Client: The target is a NIPSNAP domain-containing protein from Thermobacillus, possibly just one domain of it.

Target sequence: MFICFAEYRIAEENRERYLELMARLRPSYPMVYLYEGTDQPGLFVEVWEAGTREEAERLRAMRLAPDSPWNPVNRLASGTVRMWMFHSV

Starting nanobody: EVQLQASGGGLVQAGGSLRLSCAASGSIRYVDSMAWYRQSPGKERELVAKSSILYTDYADSVKGRFTISNDAAKNTVDLQMNSLKPEDTAVYYCNADVKLRGAPIGTLYEVWGQGTQVTVSS

Structure prediction before any mutation:
């Protein structure tokens, strides 16, 4: 089992726009789980679940592609959005 | 419990068409992928077509002739098989990877349907 993990900050002035965008995107991406830091407001974590390494690699590539439907999320984030892949132990 | 129900097989002359359908039922949060596999006598089961949420994959031998499509609202997948050849004769199996309601993150459940015979006569 695999996951892709992304972590980024959303400035407070962009929070409403970010949450509206995520509400529009997430129905098409049921494998995505979204979290905010309990003690770190504005810090968001995306967890993308995948059944295989190949699927995880394809999800990561799509999420970070220049033409990704998720690119508007990247533009709202502080800094560059990166994504790491992890497997269950 | 998750179950797959497949239908649509039969006998057809070469050059003809068939449409297979597969429906997933049960306590499903979402379907990650649905696929069709086939197995001819004396051969290993092989992937024919797979529809994931983001991607569609086809075996080289069926590209341009077969089309997989899904209806996520109904948890169904169809395989439209055109320009059928005798070498397409096989038992066709529906397969799915599903997220069960309540399952831990990173846990997908694989399920197989019963086979349906497709026979293409010369």
């Amino acid at each position: 089992m695999f996951i892709c993990f992304a972590e980024y900050r959303i400035a407070e002035e962009n929070r409403e726009r970010y949450l509206e965008l995520m509400a529009r995107l997430r129905p098409s991406y049921p494998m995505v789980y979204l979290y905010e830091g309990t003690d770190q407001p504005g810090l968001f974590v995306e967890v993308w679940e995948a059944g295989t390494r190949e699927e995880a690699e394809r999800l990561r590539a799509m999420r970070l592609a220049p033409d990704s439907p998720w690119n508007p999320v990247n533009r709202l984030a502080s800094g560059t959005v990166r994504m790491w892949m992890f497997h269950s132990v | 419990e998750v179950q797959l129900q497949a239908s649509g097989g039969g006998l057809v002359q070469a050059g003809g068409s068939l449409r297979l359908s597969c429906a997933a039922s049960g306590s499903i949060r979402y379907v990650d992928s649905m696929a069709w596999y086939r197995q001819s006598p004396g051969k290993e089961r092989e992937l024919v077509a797979k529809s994931s949420i983001l991607y569609t994959d086809y075996a080289d031998s069926v590209k341009g002739r077969f089309t997989i499509s899904n209806d996520a609202a109904k948890n169904t997948v169809d395989l439209q098989m055109n320009s059928l050849k005798p070498e397409d004769t096989a038992v066709y199996y529906c397969n799915a990877d599903v997220k069960l309601r309540g399952a831990p993150i990173g846990t997908l459940y694989e399920v197989w349907g019963q086979g349906t015979q497709v026979t293409v006569s010369s």

Where is the site?

Consultant: It spans strand residues such as the target's Tyr33 and Glu49, loops around Met1 and Pro30, and a helix from Glu55 to Met62. Nanobody numbering is simply sequential. All structures and binding changes here are predictions, not measurements.

Client: Take L54P with T107Y. The nanobody's Leu54, in CDR2, rests against target Tyr29, Leu59 and Met62; Thr107, in CDR3, grazes Met1 and Glu49. What happens to engagement?

Consultant: Probably no change, so the start remains the running best. Proline keeps only Met62, and tyrosine adds nothing. New contacts from Ile105 and Leu108 to target Tyr35 and Ala50 may compensate.

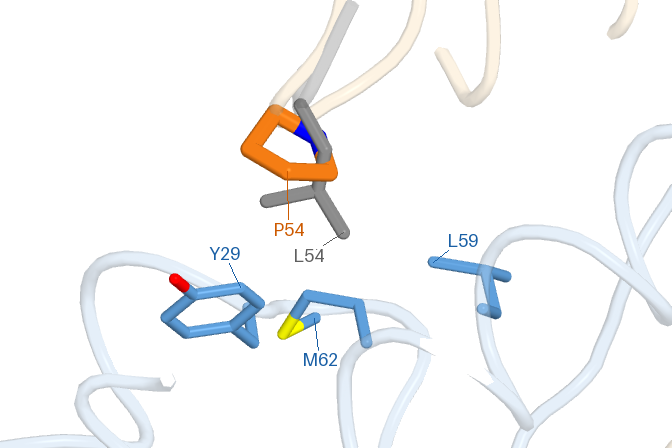
L54P beside target Tyr29, Leu59 and Met62, with the old side chain gray, the new one orange and target residues blue. Dashes in these pictures mark polar contacts in a single prediction; the text goes by what most predictions agree on, which may be fewer bonds.

Client: Ile105, in CDR3, lies against target Tyr33. Does I105F leave affinity intact?

Consultant: No, predicted affinity drops sharply, and no reliable pose emerges. A rigid ring may not fit where isoleucine does.

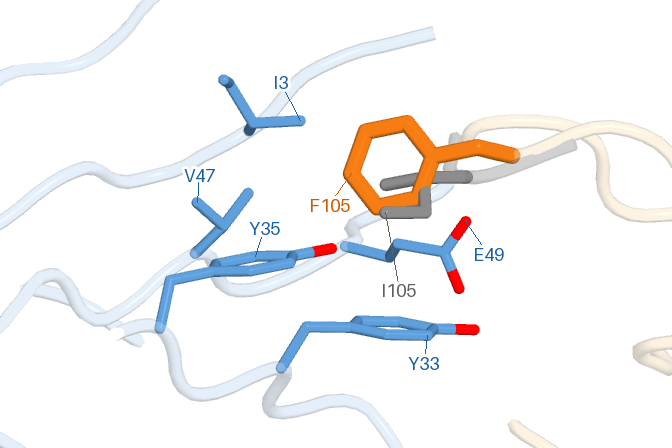
I105F near target Tyr33, Tyr35 and Val47.

Client: The backbone of Gly106, in CDR3, hydrogen-bonds to target Glu49. If we make G106D, do we lose affinity?

Consultant: Yes, heavily, in the prediction. The placement becomes uncertain, plausibly because aspartate adds bulk and negative charge beside a glutamate.

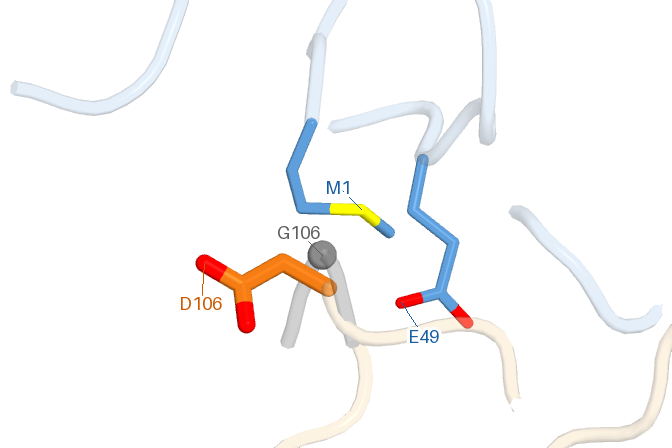
G106D overlaid on the earlier pose, near target Met1 and Glu49.

Client: Asp57, in CDR2, forms a salt bridge with target Arg58. Predict the consequence of D57G together with G106L, at that same glycine.

Consultant: Probably far weaker engagement, without a dependable pose. Losing the bridge or crowding position 106 could each be responsible.

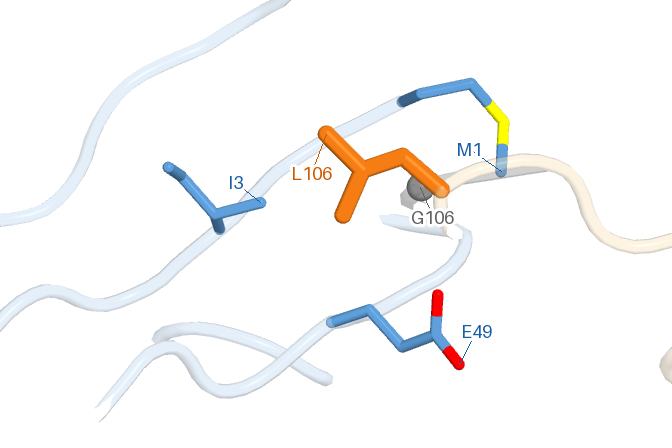
G106L overlaid on the earlier pose, near target Met1, Ile3 and Glu49.

Client: Does affinity survive G106M alone, at the backbone contact with target Glu49?

Consultant: No, it is predicted to fall steeply, with no convincing placement. Methionine is neutral and flexible, so charge cannot be the whole problem. The loop may need glycine's smallness or backbone freedom.

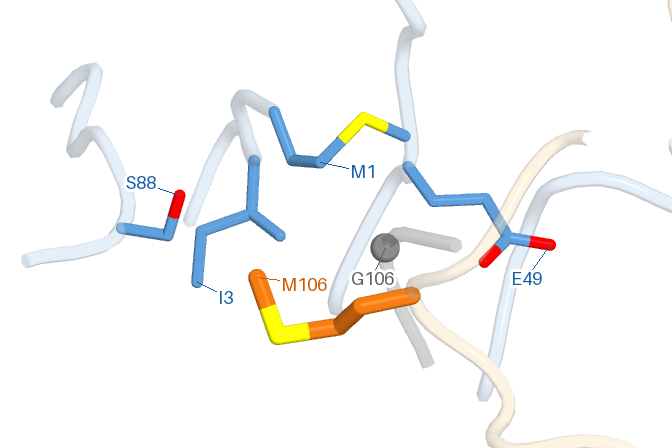
G106M overlaid on the earlier pose, near target Met1, Ile3 and Glu49.

Client: Thr107 only brushes target Met1 and Glu49. Does T107K cost affinity?

Consultant: No, we gain predicted affinity, and this becomes the running best. Lysine lies against Met1, probably using its long hydrocarbon stem, while the nanobody's Leu108 shifts from Met1 to Ala50.

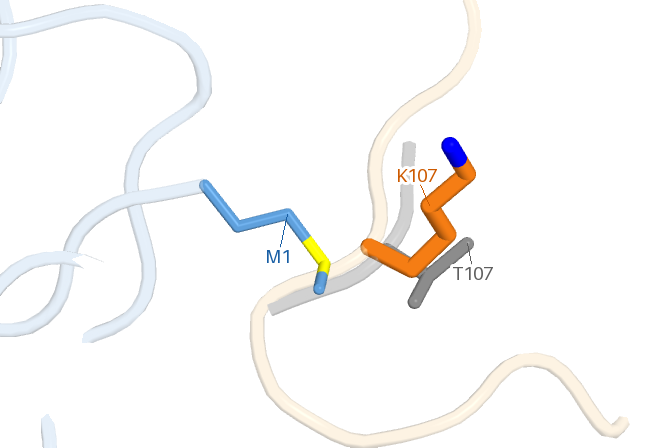
T107K beside target Met1.

Client: Lys99, in CDR3, presses against target Glu49 and forms a salt bridge with it. What would K99R do?

Consultant: Probably weaken engagement greatly; no trustworthy pose remains. The charge is unchanged, so arginine's broader tip may be the difficulty.

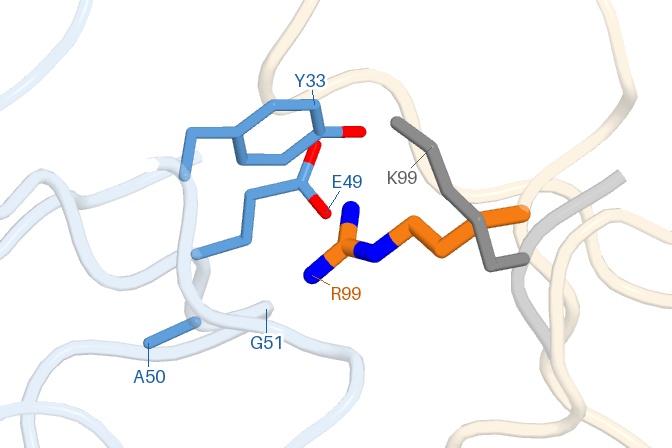
K99R near target Tyr33, Glu49, Ala50 and Gly51.

Client: Asp32, in CDR1, sits near the like-charged target Glu55, and Gly106 bonds to Glu49. Does D32N with G106L preserve affinity?

Consultant: No, modelled affinity drops. Asn32 hydrogen-bonds to Glu55, and Leu106 keeps the backbone bond while touching Met1 and Ile3. But Lys107 loses Met1 and Leu108 returns there from Ala50, suggesting that the added leucine displaces its neighbours.

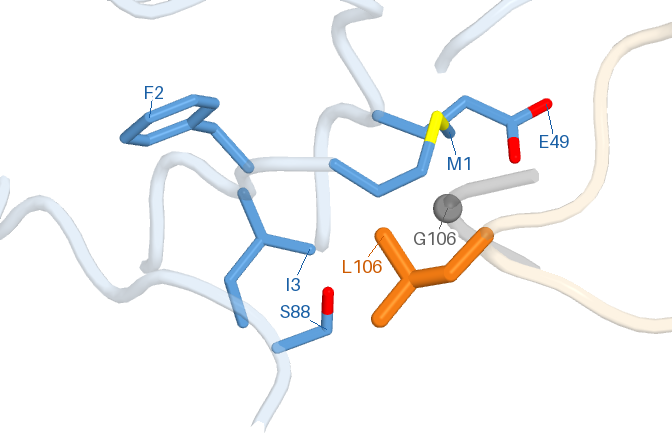
G106L near target Met1, Phe2, Ile3 and Glu49.

Client: If we combine G106A and K107T, where the nanobody meets target Glu49 and Met1, do we lose affinity?

Consultant: Yes, the predicted loss is large and the pose unresolved. The starting design held its pose with Thr107, so I suspect the alanine, though it is not isolated.

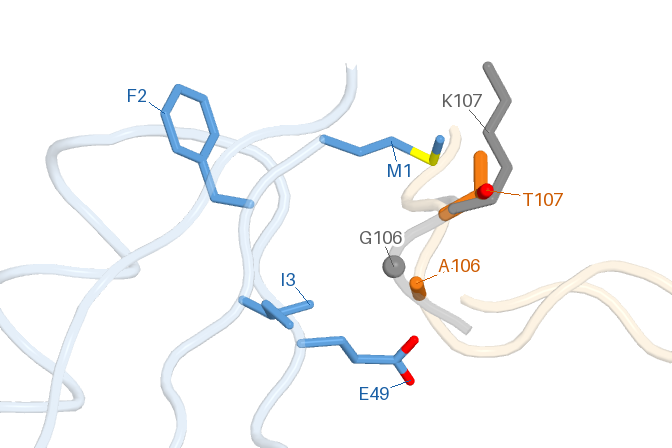
G106A and K107T overlaid on the earlier pose, near target Met1, Ile3 and Glu49.

Client: Leu108, in CDR3, touches target Ala50, and Asp32 still faces Glu55. Predict the effect of D32N with L108F.

Consultant: Probably stronger engagement, and both substitutions enter the running best. Phe108 covers target Glu49, Ala50 and Gly51, while Asn32 replaces repulsion with a hydrogen bond to Glu55. The nanobody's Arg29 gains a salt bridge to Glu49, though its Lys50 loses one to Glu55. Either substitution could supply the gain.

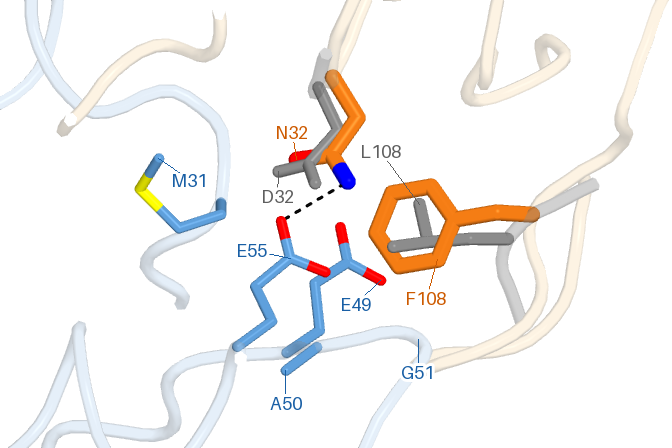
L108F and D32N near target Glu49, Ala50, Gly51 and Glu55.

Client: Tyr30, in CDR1, rests on target Pro30 and Met31 and hydrogen-bonds to Glu49. Does Y30K leave affinity intact?

Consultant: No, computed affinity plunges and the placement is unreliable. Lysine could pair with glutamate, but probably cannot replace the ring's flat contact surface.

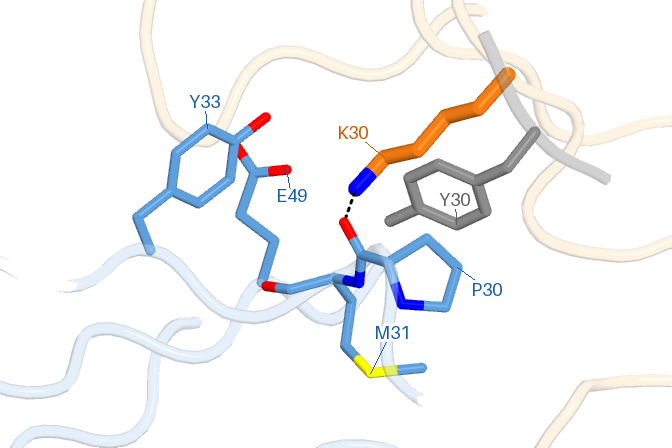
Y30K near target Pro30, Met31 and Glu49.

Client: Arg29, also in CDR1, hydrogen-bonds to the target's Pro30 backbone and Tyr33, lies against that ring, and pairs with Glu49. Do we lose affinity with R29Q?

Consultant: No, predicted affinity is about the same, so the running best keeps arginine. Glutamine merely skims Tyr33, and the contacts don't explain why losing so much costs so little.

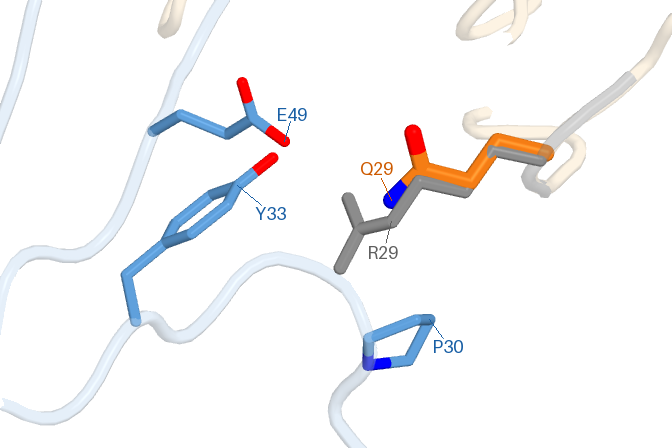
R29Q near target Pro30, Tyr33 and Glu49.

Client: What follows from Y30E with L54G? Tyr30 meets target Pro30, Met31 and Glu49; Leu54 meets Tyr29, Leu59 and Met62.

Consultant: Probably much weaker engagement, with no credible pose. Both remove hydrophobic surface, and glutamate may repel Glu49, so the blame cannot be divided.

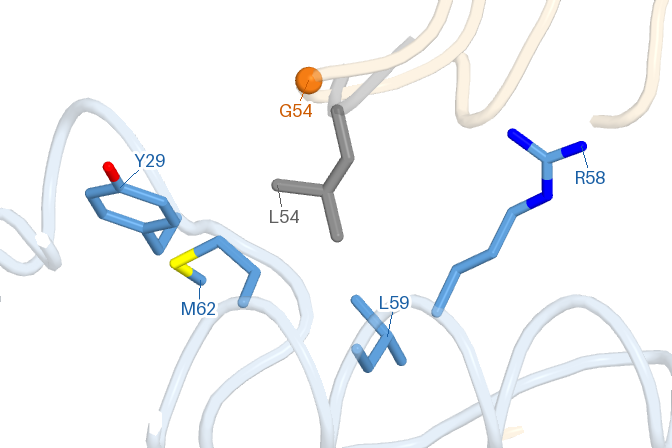
L54G overlaid on the earlier pose, near target Tyr29, Leu59 and Met62.

Client: Tyr55, in CDR2, leans on target Arg58. Is affinity intact after Y55W?

Consultant: Predicted affinity actually increases, making this the running best. Tryptophan spans Arg58, Leu59 and Met62, taking the last two from the nanobody's Leu54, while Arg29 stops resting on target Tyr33. The larger ring probably covers the helix more effectively.

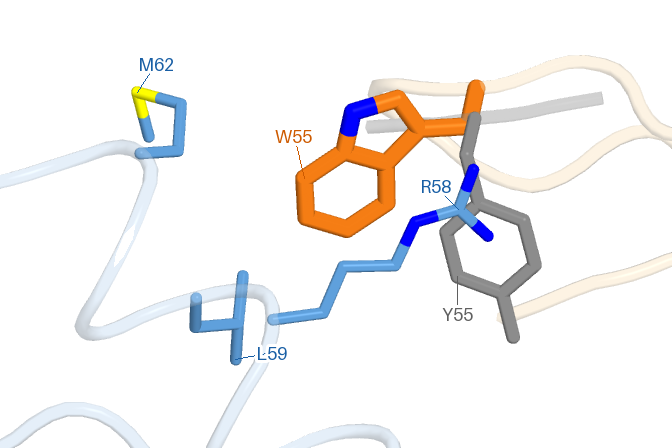
Y55W beside target Arg58, Leu59 and Met62.

Client: Lys107 lies against target Met1. If we revert it with K107T, does affinity fall?

Consultant: No, modelled affinity is roughly kept, although threonine only grazes Met1 and Glu49. Lysine stays, but its earlier advantage seems to depend on the surrounding residues.

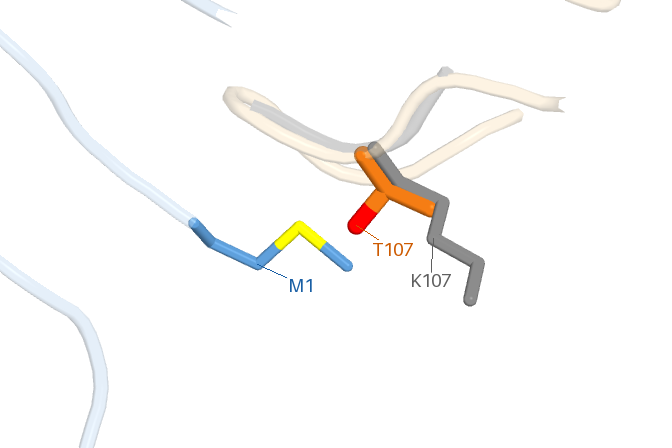
K107T beside target Met1.

Client: Trp55 covers target Arg58, Leu59 and Met62. Predict the consequence of W55L.

Consultant: Probably weaker engagement. Leucine hardly reaches Arg58, neighbouring contacts rearrange, and the nanobody's Asp57 loses its salt bridge. Hydrophobicity alone seems insufficient without a broad ring.

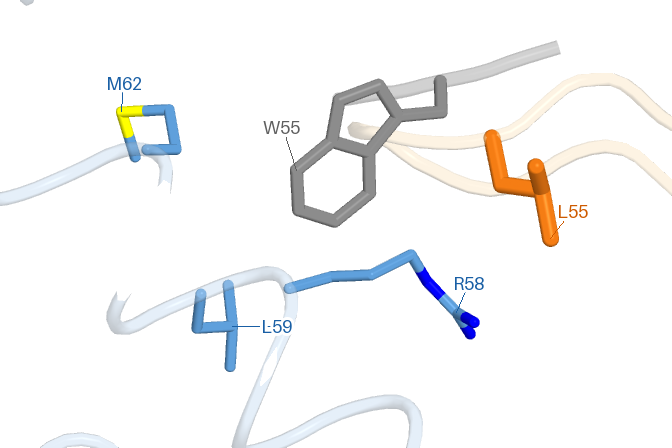
W55L near target Arg58, Leu59 and Met62.

Client: Arg29 bonds to target Pro30, Tyr33 and Glu49; Phe108 covers Glu49, Ala50 and Gly51. Does R29Q with F108P preserve affinity?

Consultant: No, predicted affinity drops. Gln29 just brushes Tyr33, and Pro108 just brushes Met1. Since R29Q alone changed little earlier, the likelier cause is trading the ring for a small, backbone-constraining proline.

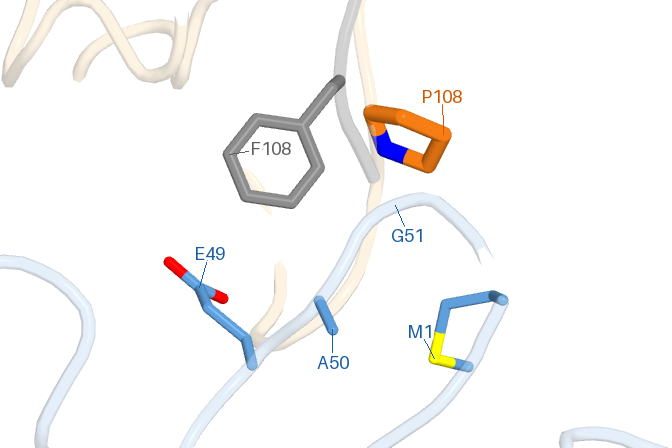
F108P near target Met1, Glu49, Ala50 and Gly51.

Client: Asn32 hydrogen-bonds to target Glu55. Do we lose affinity with N32L?

Consultant: Yes, computed affinity falls, even though the nanobody's Lys50 regains its bridge to Glu55. Leucine makes only glancing contact with Gly51 and Glu55, and its side chain cannot hydrogen-bond, which probably explains the loss.

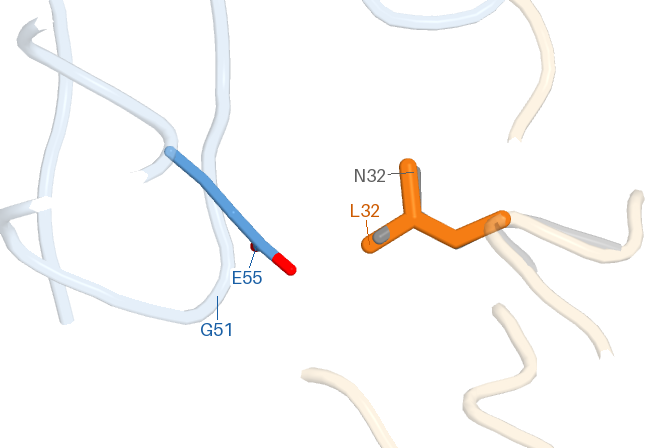
N32L near target Gly51 and Glu55.

Client: Leu54 now touches target Tyr29, and Pro104, in CDR3, grazes Glu49. What would L54Y with P104F do?

Consultant: Probably weaken engagement greatly. Tyr54 contacts Tyr29 and Met62 and hydrogen-bonds to the target's Ser28 backbone, while Phe104 still only grazes Glu49. These contacts don't explain the loss, and neither substitution is isolated.

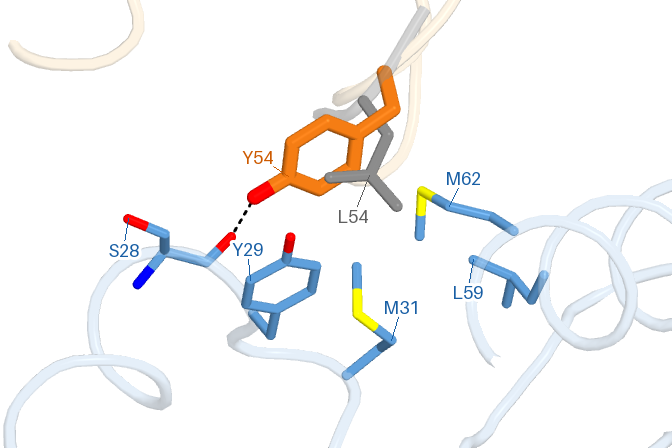
L54Y near target Ser28, Tyr29 and Met62.

Client: Which design is best overall?

Consultant: The one carrying D32N, Y55W, T107K and L108F. It is predicted to bind far better than the start, with a confidently modelled interface.

Final sequence: EVQLQASGGGLVQAGGSLRLSCAASGSIRYVNSMAWYRQSPGKERELVAKSSILWTDYADSVKGRFTISNDAAKNTVDLQMNSLKPEDTAVYYCNADVKLRGAPIGKFYEVWGQGTQVTVSS

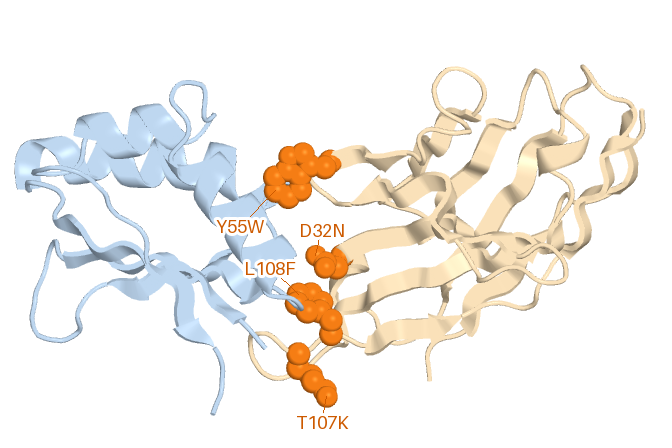
The final complex, with the target pale blue, the nanobody pale orange and side chains that differ from the start as orange spheres.

Client: What does this target want from a binder?

Consultant: The predictions favor surrounding target Glu49 with a tyrosine at nanobody position 30, a lysine at 99 and the backbone of a glycine at 106, with isoleucine at 105 against target Tyr33. They favor broad rings at 55, over target Arg58, Leu59 and Met62, and probably at 108, over Glu49 to Gly51. Target Glu55 appears to suit a neutral hydrogen-bond donor at 32. Asp57's salt bridge seems worth keeping, though it is never changed alone, while positions 29 and 107 look more forgiving.

They disfavor any of the side chains tried at 106, bulkier replacements at 99 or 105, charged residues in place of Tyr30, and leucine at 32 or 55.